Side-chain preferences of a minibinder against a flavin reductase like protein

An arginine near the C-terminus of the target, a flavin reductase like domain-containing protein from Eubacteriales, distinguishes this binding site. It hydrogen-bonds to the backbone of a 67-residue, three-helix minibinder while several binder side chains rest against it. All structures here are computed rather than measured, and every statement about binding is a prediction drawn from scoring a modeled interface.

Target sequence: MDFQDKRYDVFRMFNDRWALVTAGDIEHYNTMTIGWGSLGTIWGPPHNGRSIVTVYVSPDRYTHEFLEKNDYFTVSFFPEEYRRDLALLGSRSGRNGDKVAETALTPLAVAHGVDFAQAELTFVCRKLYSHQFEAEKVPEEVHDWIYTRVSPHTMFIGEIVDVIER

Starting binder sequence: SGEKNRAFLAKLKEFAKYAEMPTPEGLEKMREVLAQLIDMSDKIKLEEVPDLAKAYYDAAVFVMQLN

Folding the sequences together gives this model.
């Protein structure tokens, strides 16, 4: 079935269930848990826009470097039983060792990156655009709450070029 | 055990202290404390302590939002 005809729980899938964002190849990749994202449409001819995943990643995280250097990234979603593993991958830096080895997740090579055997849904994305949020353009209450703690997030827009379901 | 549950609660209070620090140091400390909470959660039965479980899950959500 075409993924464009499927229904996604767009307000809960990132915020409630999280995702792993991953960039690089099976020999040299980094992954991190994110709680923000969106599915949507940008550019393209009338009625046939490009299907996209948008993710937001802090420049303070190691995964940001991989997202900048690579033309593709994957966004993977997991059954609830892997929530502890996702918490671990979101709390630790890949700069300090192979954090995936401390989890029950098994990395898999895919055509343009890395997926995980335990993922139930993965979007393989070709990066179209990125831009770091400009702090002065963020609502004041958001800036004062978040951007005193971390540099403004970089938005990465990726076109879905494959969907892997398990 | 009650001792492990009390230690977990104390660690959650430590997390809350750093969550109230709107600074880069506060964020780094939250990440460190969450990693400790994850390890400690393996040694307690969260399903038997719903108030602790909720606080723990809320802490994890907050850190993920800042990634």
């Amino acid at each position: 079935m075409d993924f464009q005809d499927k229904r996604y729980d767009v307000f809960r899938m990132f915020n409630d269930r999280w995702a792993l964002v991953t960039a690089g190849d099976i020999e040299h990749y980094n992954t991190m848990t994110i709680g923000w994202g969106s599915l949507g449409t940008i550019w393209g001819p009338p009625h046939n826009g490009r299907s996209i995943v948008t993710v937001y990643v802090s420049p303070d995280r190691y995964t940001h470097e991989f997202l900048e250097k690579n033309d593709y990234f994957t966004v993977s979603f997991f059954p609830e039983e892997y929530r502890r593993d996702l918490a671990l991958l979101g709390s630790r830096s890949g700069r300090n060792g192979d954090k995936v080895a401390e989890t029950a997740l098994t990395p898999l090579a895919v055509a343009h990156g890395v997926d995980f055997a335990q993922a139930e849904l993965t979007f393989v994305c070709r990066k179209l655009y990125s831009h770091q949020f400009e702090a002065e353009k963020v609502p004041e209450e958001v800036h004062d709450w978040i951007y005193t703690r971390v540099s403004p997030h970089t938005m990465f827009i990726g076109e879905i070029v494959d969907v892997i379901e398990r | 055990s009650g001792e492990k549950n009390r230690a977990f609660l104390a660690k959650l209070k430590e997390f809350a202290k750093y969550a109230e620090m709107p600074t880069p140091e506060g964020l780094e400390k939250m990440r460190e404390v969450l990693a400790q909470l994850i390890d400690m959660s393996d040694k307690i039965k969260l399903e038997e302590v719903p108030d602790l479980a909720k606080a723990y899950y809320d802490a994890a959500v907050f850190v993920m939002q800042l990634n």

At the start, the end of binder helix 1 and the following loop meet target Thr148 and Arg149. Helix 2 lies along the target from Arg84 to Arg92, and the end of helix 3 reaches target Trp18, Trp36 and Trp145. Each variant is made from and compared with the working design, the best-ranked sequence up to that point.

The first variant, Pro24Thr, replaces a helix 2 proline that rests against target Arg149. The edit is predicted to be neutral and is not kept. Threonine hydrogen-bonds to the backbone of the same arginine, probably exchanging one modest contact for another.

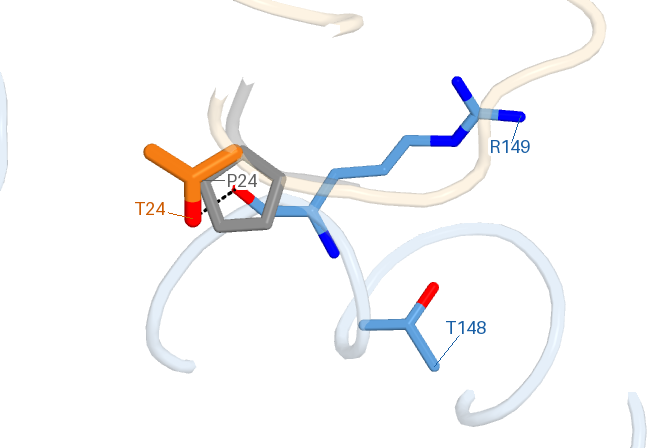
Pro24Thr beside target Thr148 and Arg149, with the old side chain in gray, the new one in orange and target residues in blue. Throughout, dashed lines are the polar contacts of just the one model drawn; the discussion ignores those that don't recur across predictions.

Thr23Trp and Leu34His alter a loop threonine that grazes target Thr148 and Arg149, and a helix 2 leucine lying against target Ser91. This variant ranks worse. Tryptophan covers target Arg149 and Val150 and histidine hydrogen-bonds to Ser91, but binder Met21 and Pro22 lose their backbone hydrogen bonds to the target, and Pro24 its packing. The bulky ring may displace the loop, although the histidine could also contribute.

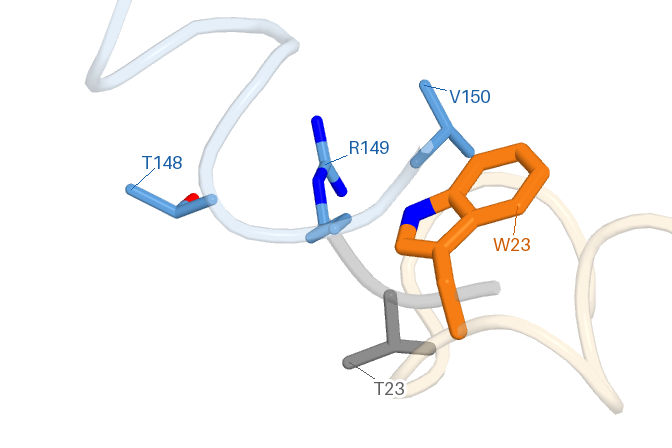
Thr23Trp with target Thr148, Arg149 and Val150.

Arg31Glu reverses a helix 2 charge next to target Arg61, while Gln65Phe and Leu66Trp enlarge helix 3 residues that touch, respectively, target Trp36 and target Ile146 and Arg149. Predicted affinity is far lower. The binder cannot be placed reliably on the target, so no contacts explain the result. Crowding by the adjacent aromatic rings is one possibility.

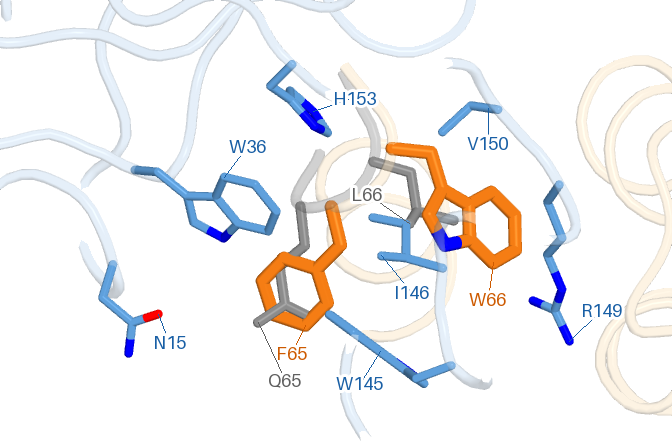
Leu66Trp and Gln65Phe among target Trp36, Trp145, Ile146 and Arg149.

Ala19Gln changes a helix 1 residue whose backbone bonds to target Arg149, and Gln65Lys changes the neighbor of target Trp36. The pair ranks about level with the working design and is set aside. The backbone bond persists, and lysine adds target Gly35 and a hydrogen bond to target Asn15. These gains may be offset as binder Ala60 and Leu66 part from target Trp18 and Arg149, respectively.

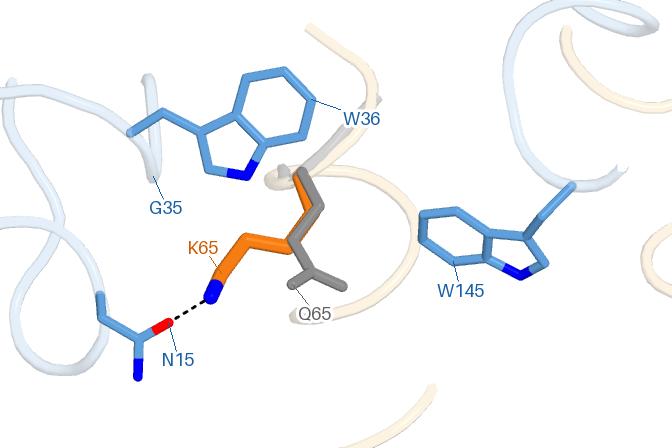
Gln65Lys near target Asn15, Gly35 and Trp36.

Ile38Leu, Asp42Leu and Phe62Pro come together. In helix 2, the isoleucine sits against target Arg84, Ala87 and Leu88 and the aspartate forms a salt bridge with Arg84; in helix 3, the phenylalanine meets target Trp145 and Arg149. The variant is far inferior by the score. Binder Leu38 misses Ala87, Leu42 offers Arg84 only packing, and Pro62 has no lasting target contact. Despite new contacts elsewhere, the lost charge pair and a helix strained by proline are plausible costs.

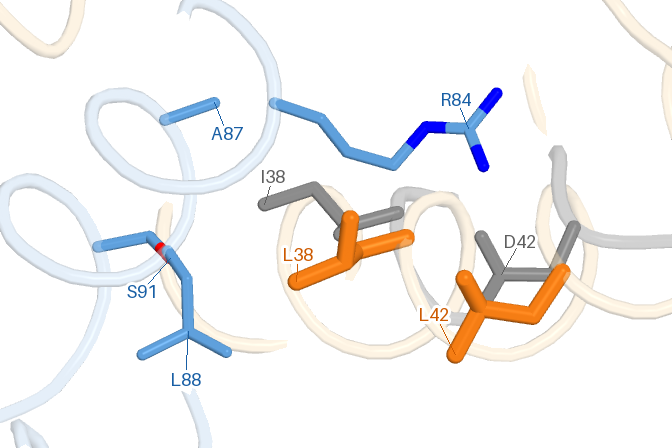
Ile38Leu and Asp42Leu facing target Arg84, Ala87 and Leu88.

Met64Phe, Gln65Leu and Asn67Ile rework the binder's C-terminus. The methionine lies among target Trp18, Thr33, Ala87 and Gly90, the glutamine touches target Trp36, and the asparagine hydrogen-bonds to target Arg61 and the backbone of Thr33, Ser58 and Gly90. The combination is predicted to be strongly deleterious. Phenylalanine keeps the methionine's neighbors and leucine adds target Trp145 and His153, but of the asparagine's hydrogen-bond partners isoleucine bonds only to Arg61. Loss of this polar network is a likely cause, though not an isolated one.

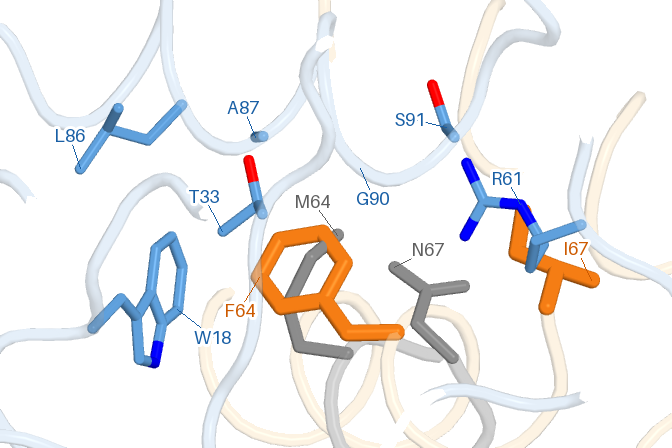
Met64Phe and Asn67Ile with target Trp18, Thr33, Arg61 and Gly90.

Ile38Val, Met64Ala and Leu66Pro change the isoleucine against target Ala87 and Leu88, the methionine in the pocket by target Trp18, and the leucine against target Ile146 and Arg149. The result ranks far worse. Valine keeps the same partners, whereas alanine scarcely reaches the target and proline loses Arg149, though its backbone bonds to target His153. An emptied pocket and a distorted helix end could each be responsible.

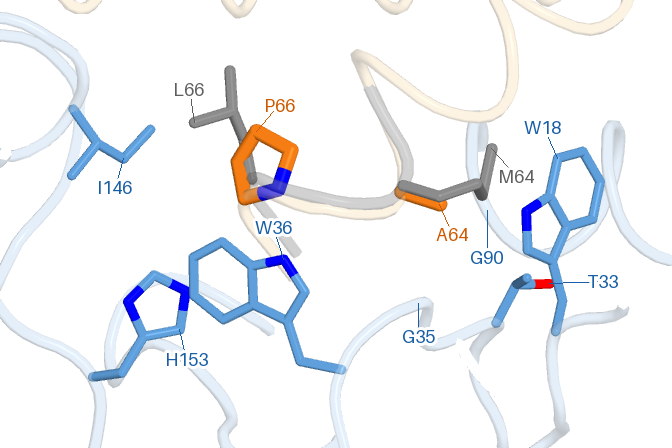
Met64Ala and Leu66Pro with target Trp18, Thr33, Ile146 and His153.

Ile38Val alone trims the side chain facing target Arg84, Ala87 and Leu88. Predicted affinity is higher, and this variant becomes the working design. Valine preserves those contacts, while binder Tyr57 now reaches target Arg83. The smaller residue may let the helices settle together more easily, and the previous result now points to Met64Ala, Leu66Pro or both.

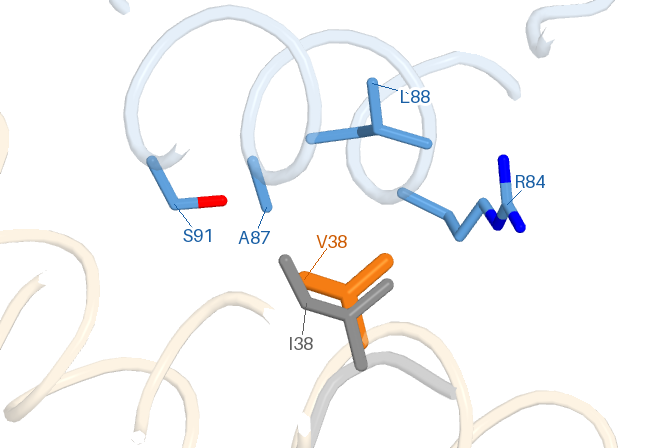
Ile38Val opposite target Arg84, Ala87 and Leu88.

The next variant combines Pro22Tyr, Arg31Met and Phe62Tyr. The loop proline bonds through its backbone to target Thr148, the arginine by now forms a salt bridge with target Asp60 beside Arg61, and the phenylalanine touches target Trp145 and Arg149. By the score, the variant is inferior. The binder shifts to a different pose, with both tyrosines against Trp145 and methionine just brushing target Val150. Losing the polar anchors may permit this shift, which obscures the individual effects.

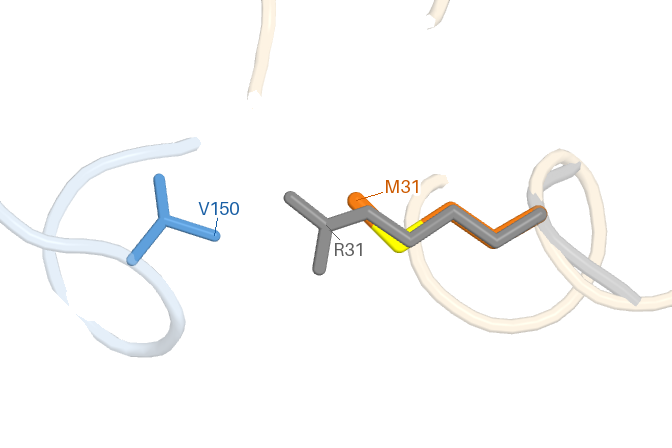
Arg31Met near target Val150, with the old binder laid onto the new pose.

Thr23Glu, Tyr57Glu and Leu66Gln replace the threonine skimming target Thr148 and Arg149, the helix 3 tyrosine on target Arg83, and the leucine on target Ile146 and Arg149. Together they are predicted to be deleterious. Binder Glu23 stays peripheral, Glu57 forms a salt bridge with Arg83, and Gln66 hydrogen-bonds to Arg149, which separates from binder Phe62. A polar amide may be a poor substitute for leucine beside the nonpolar Ile146.

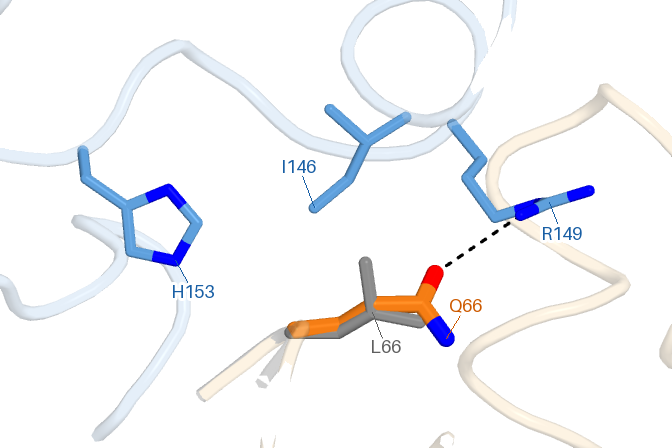
Leu66Gln beside target Ile146, Arg149 and His153.

In helix 2, Ala35Thr and Asp39Phe replace an alanine only just in reach of target Ser91 and Arg92, and an aspartate paired with Arg92. The variant is superior by the score, and both edits enter the working design. Threonine hydrogen-bonds to Ser91 and leans on Arg92, while phenylalanine covers target Leu88. The closer fit apparently outweighs the lost salt bridge, although neither edit can be credited separately.

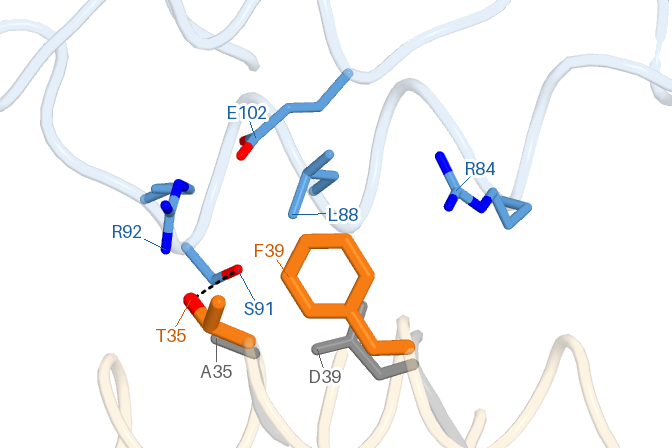
Asp39Phe and Ala35Thr with target Leu88, Ser91 and Arg92.

Val38Ile restores the larger residue against target Arg84, Ala87 and Leu88, and Tyr57Glu removes a ring now touching target Trp18 and Arg83. Predicted affinity is essentially unchanged, so the working design stands. Isoleucine keeps valine's partners, and glutamate forms a salt bridge with Arg83. Since valine ranks above isoleucine in the earlier comparison, opposing effects may cancel here.

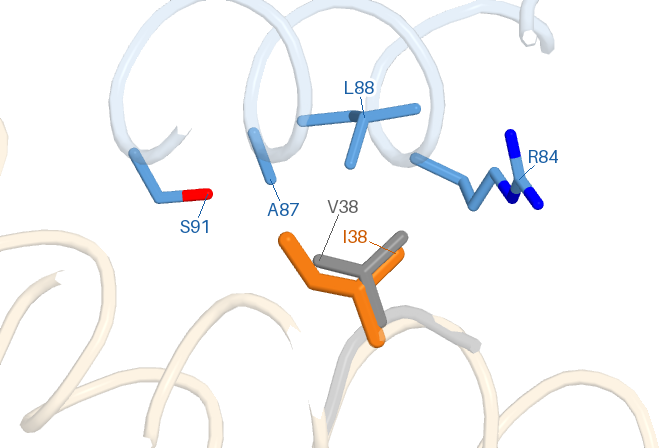
Val38Ile facing target Arg84, Ala87 and Leu88.

Thr35Gln, Asp42Tyr and Met64Glu change the threonine bonded to target Ser91, the aspartate paired with target Arg84, and the pocket methionine by target Trp18. This variant ranks far worse. Glutamine hydrogen-bonds to target Arg92 and the Ser91 backbone, and tyrosine meets Arg84 without a charge pair. Glutamate turns toward the backbone of target Gly35, leaving Thr33, Ala87 and Gly90, and binder Met21 loses its bond to target Arg149. A charge in the pocket and the missing salt bridge are both likely penalties.

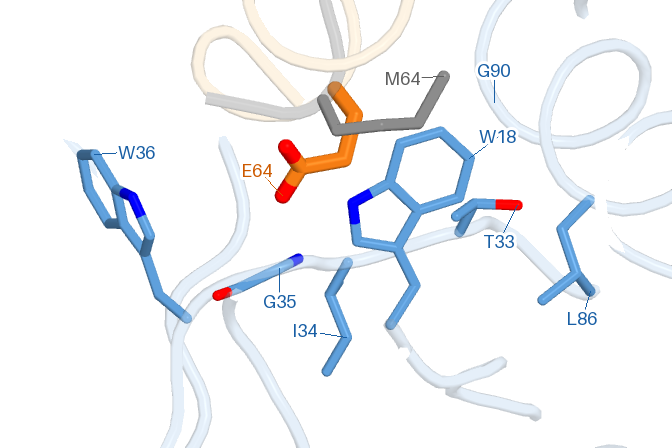
Met64Glu among target Trp18, Thr33, Ile34 and Gly35.

Leu27Ala, Tyr57Glu and Phe62Lys replace a helix 2 leucine on target Arg149 and Val150, the tyrosine on target Trp18 and Arg83, and the phenylalanine on target Trp145 and Arg149. The set is predicted to be beneficial and is carried forward. Alanine still touches Arg149, glutamate pairs with Arg83, and lysine makes no persistent target contact. Binder Arg31 and Val63 gain target Ser91 and binder Leu66 gains Val150, while binder Pro24 loses its packing and Arg31 its salt bridge. Reduced bulk may let the binder reseat itself, but the contributions cannot be separated.

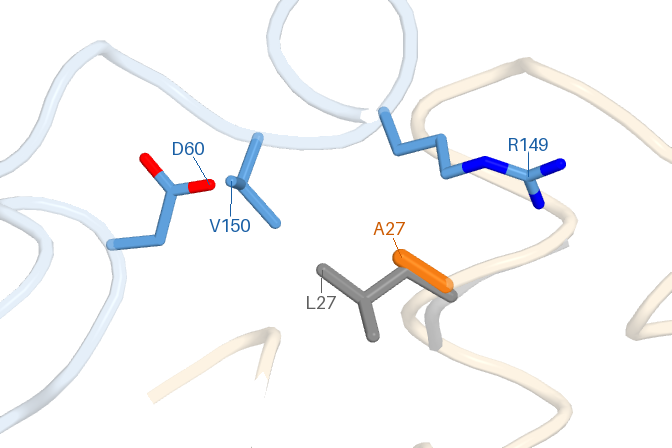
Leu27Ala with target Asp60, Arg149 and Val150.

Pro24Tyr, Ala60Ile and Val61Leu enlarge the proline now grazing target Thr148 and Arg149, and helix 3 residues that respectively touch and skim target Trp18. Predicted affinity is lower. Tyrosine spreads over target Thr148 to Val150, isoleucine adds target Ala87, and leucine remains marginal, while binder Gln65 leaves target Trp36. The contacts give no clear explanation, though added bulk may disturb the seating of helix 3.

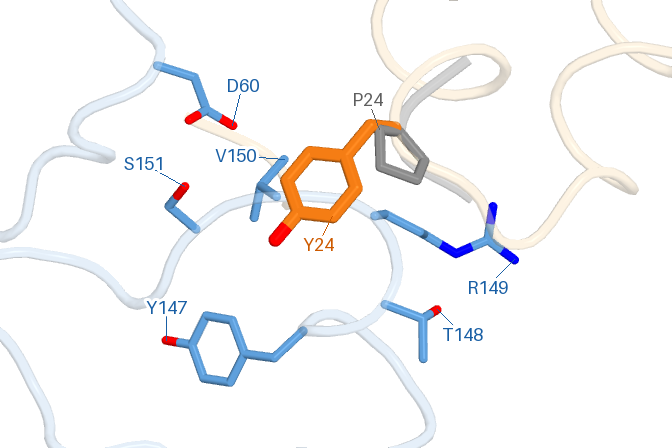
Pro24Tyr beside target Thr148, Arg149 and Val150.

Leu34Val shortens the helix 2 side chain lying against target Ser91. The variant is about equivalent by the score and is not adopted. Valine maintains the contact, suggesting that either aliphatic residue suffices.

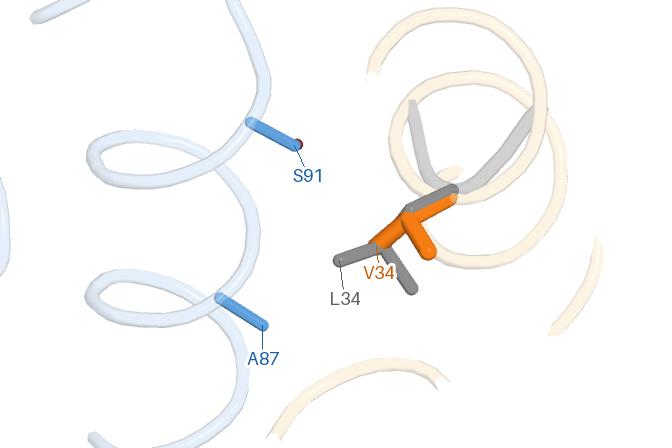
Leu34Val near target Ala87 and Ser91.

The best design overall carries Leu27Ala, Ala35Thr, Ile38Val, Asp39Phe, Tyr57Glu and Phe62Lys. It ranks far better than the start, and its interface is predicted with confidence.

Final binder sequence: SGEKNRAFLAKLKEFAKYAEMPTPEGAEKMREVLTQLVFMSDKIKLEEVPDLAKAYEDAAVKVMQLN

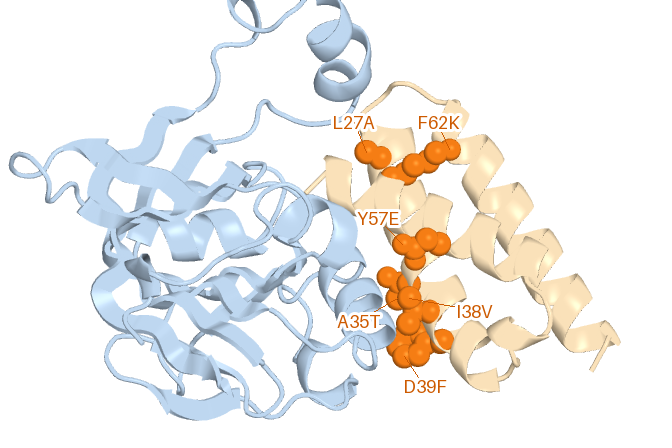
The final complex, with the target in pale blue, the binder in pale orange and side chains that differ from the start as orange spheres.

The predictions favor a binder anchored by its C-terminus, with Met64 in the pocket beside target Trp18, Leu66 against target Ile146 and Val150, and Asn67 hydrogen-bonded to the target backbone and Arg61. Along helix 2 they favor an aliphatic residue at position 34, threonine at 35 for target Ser91, and compact valine at 38 with phenylalanine at 39 for target Leu88. Acidic residues at 42 and 57 complement target Arg84 and Arg83. Target Thr148 and Arg149 are held by the backbone of binder residues 19, 21 and 22, and large hydrophobic side chains at 27 and 62 appear unnecessary.

The predictions disfavor variants that put proline in helix 3, replace Arg31, Asp42, Met64, Leu66 or Asn67, or add aromatic bulk at binder positions 22 to 24. These cautions come from combined edits, and only Ile38Val has an isolated predicted benefit. Across the series, the models favor preserving the pocket and the backbone hydrogen bonds over simply adding contacts with larger side chains.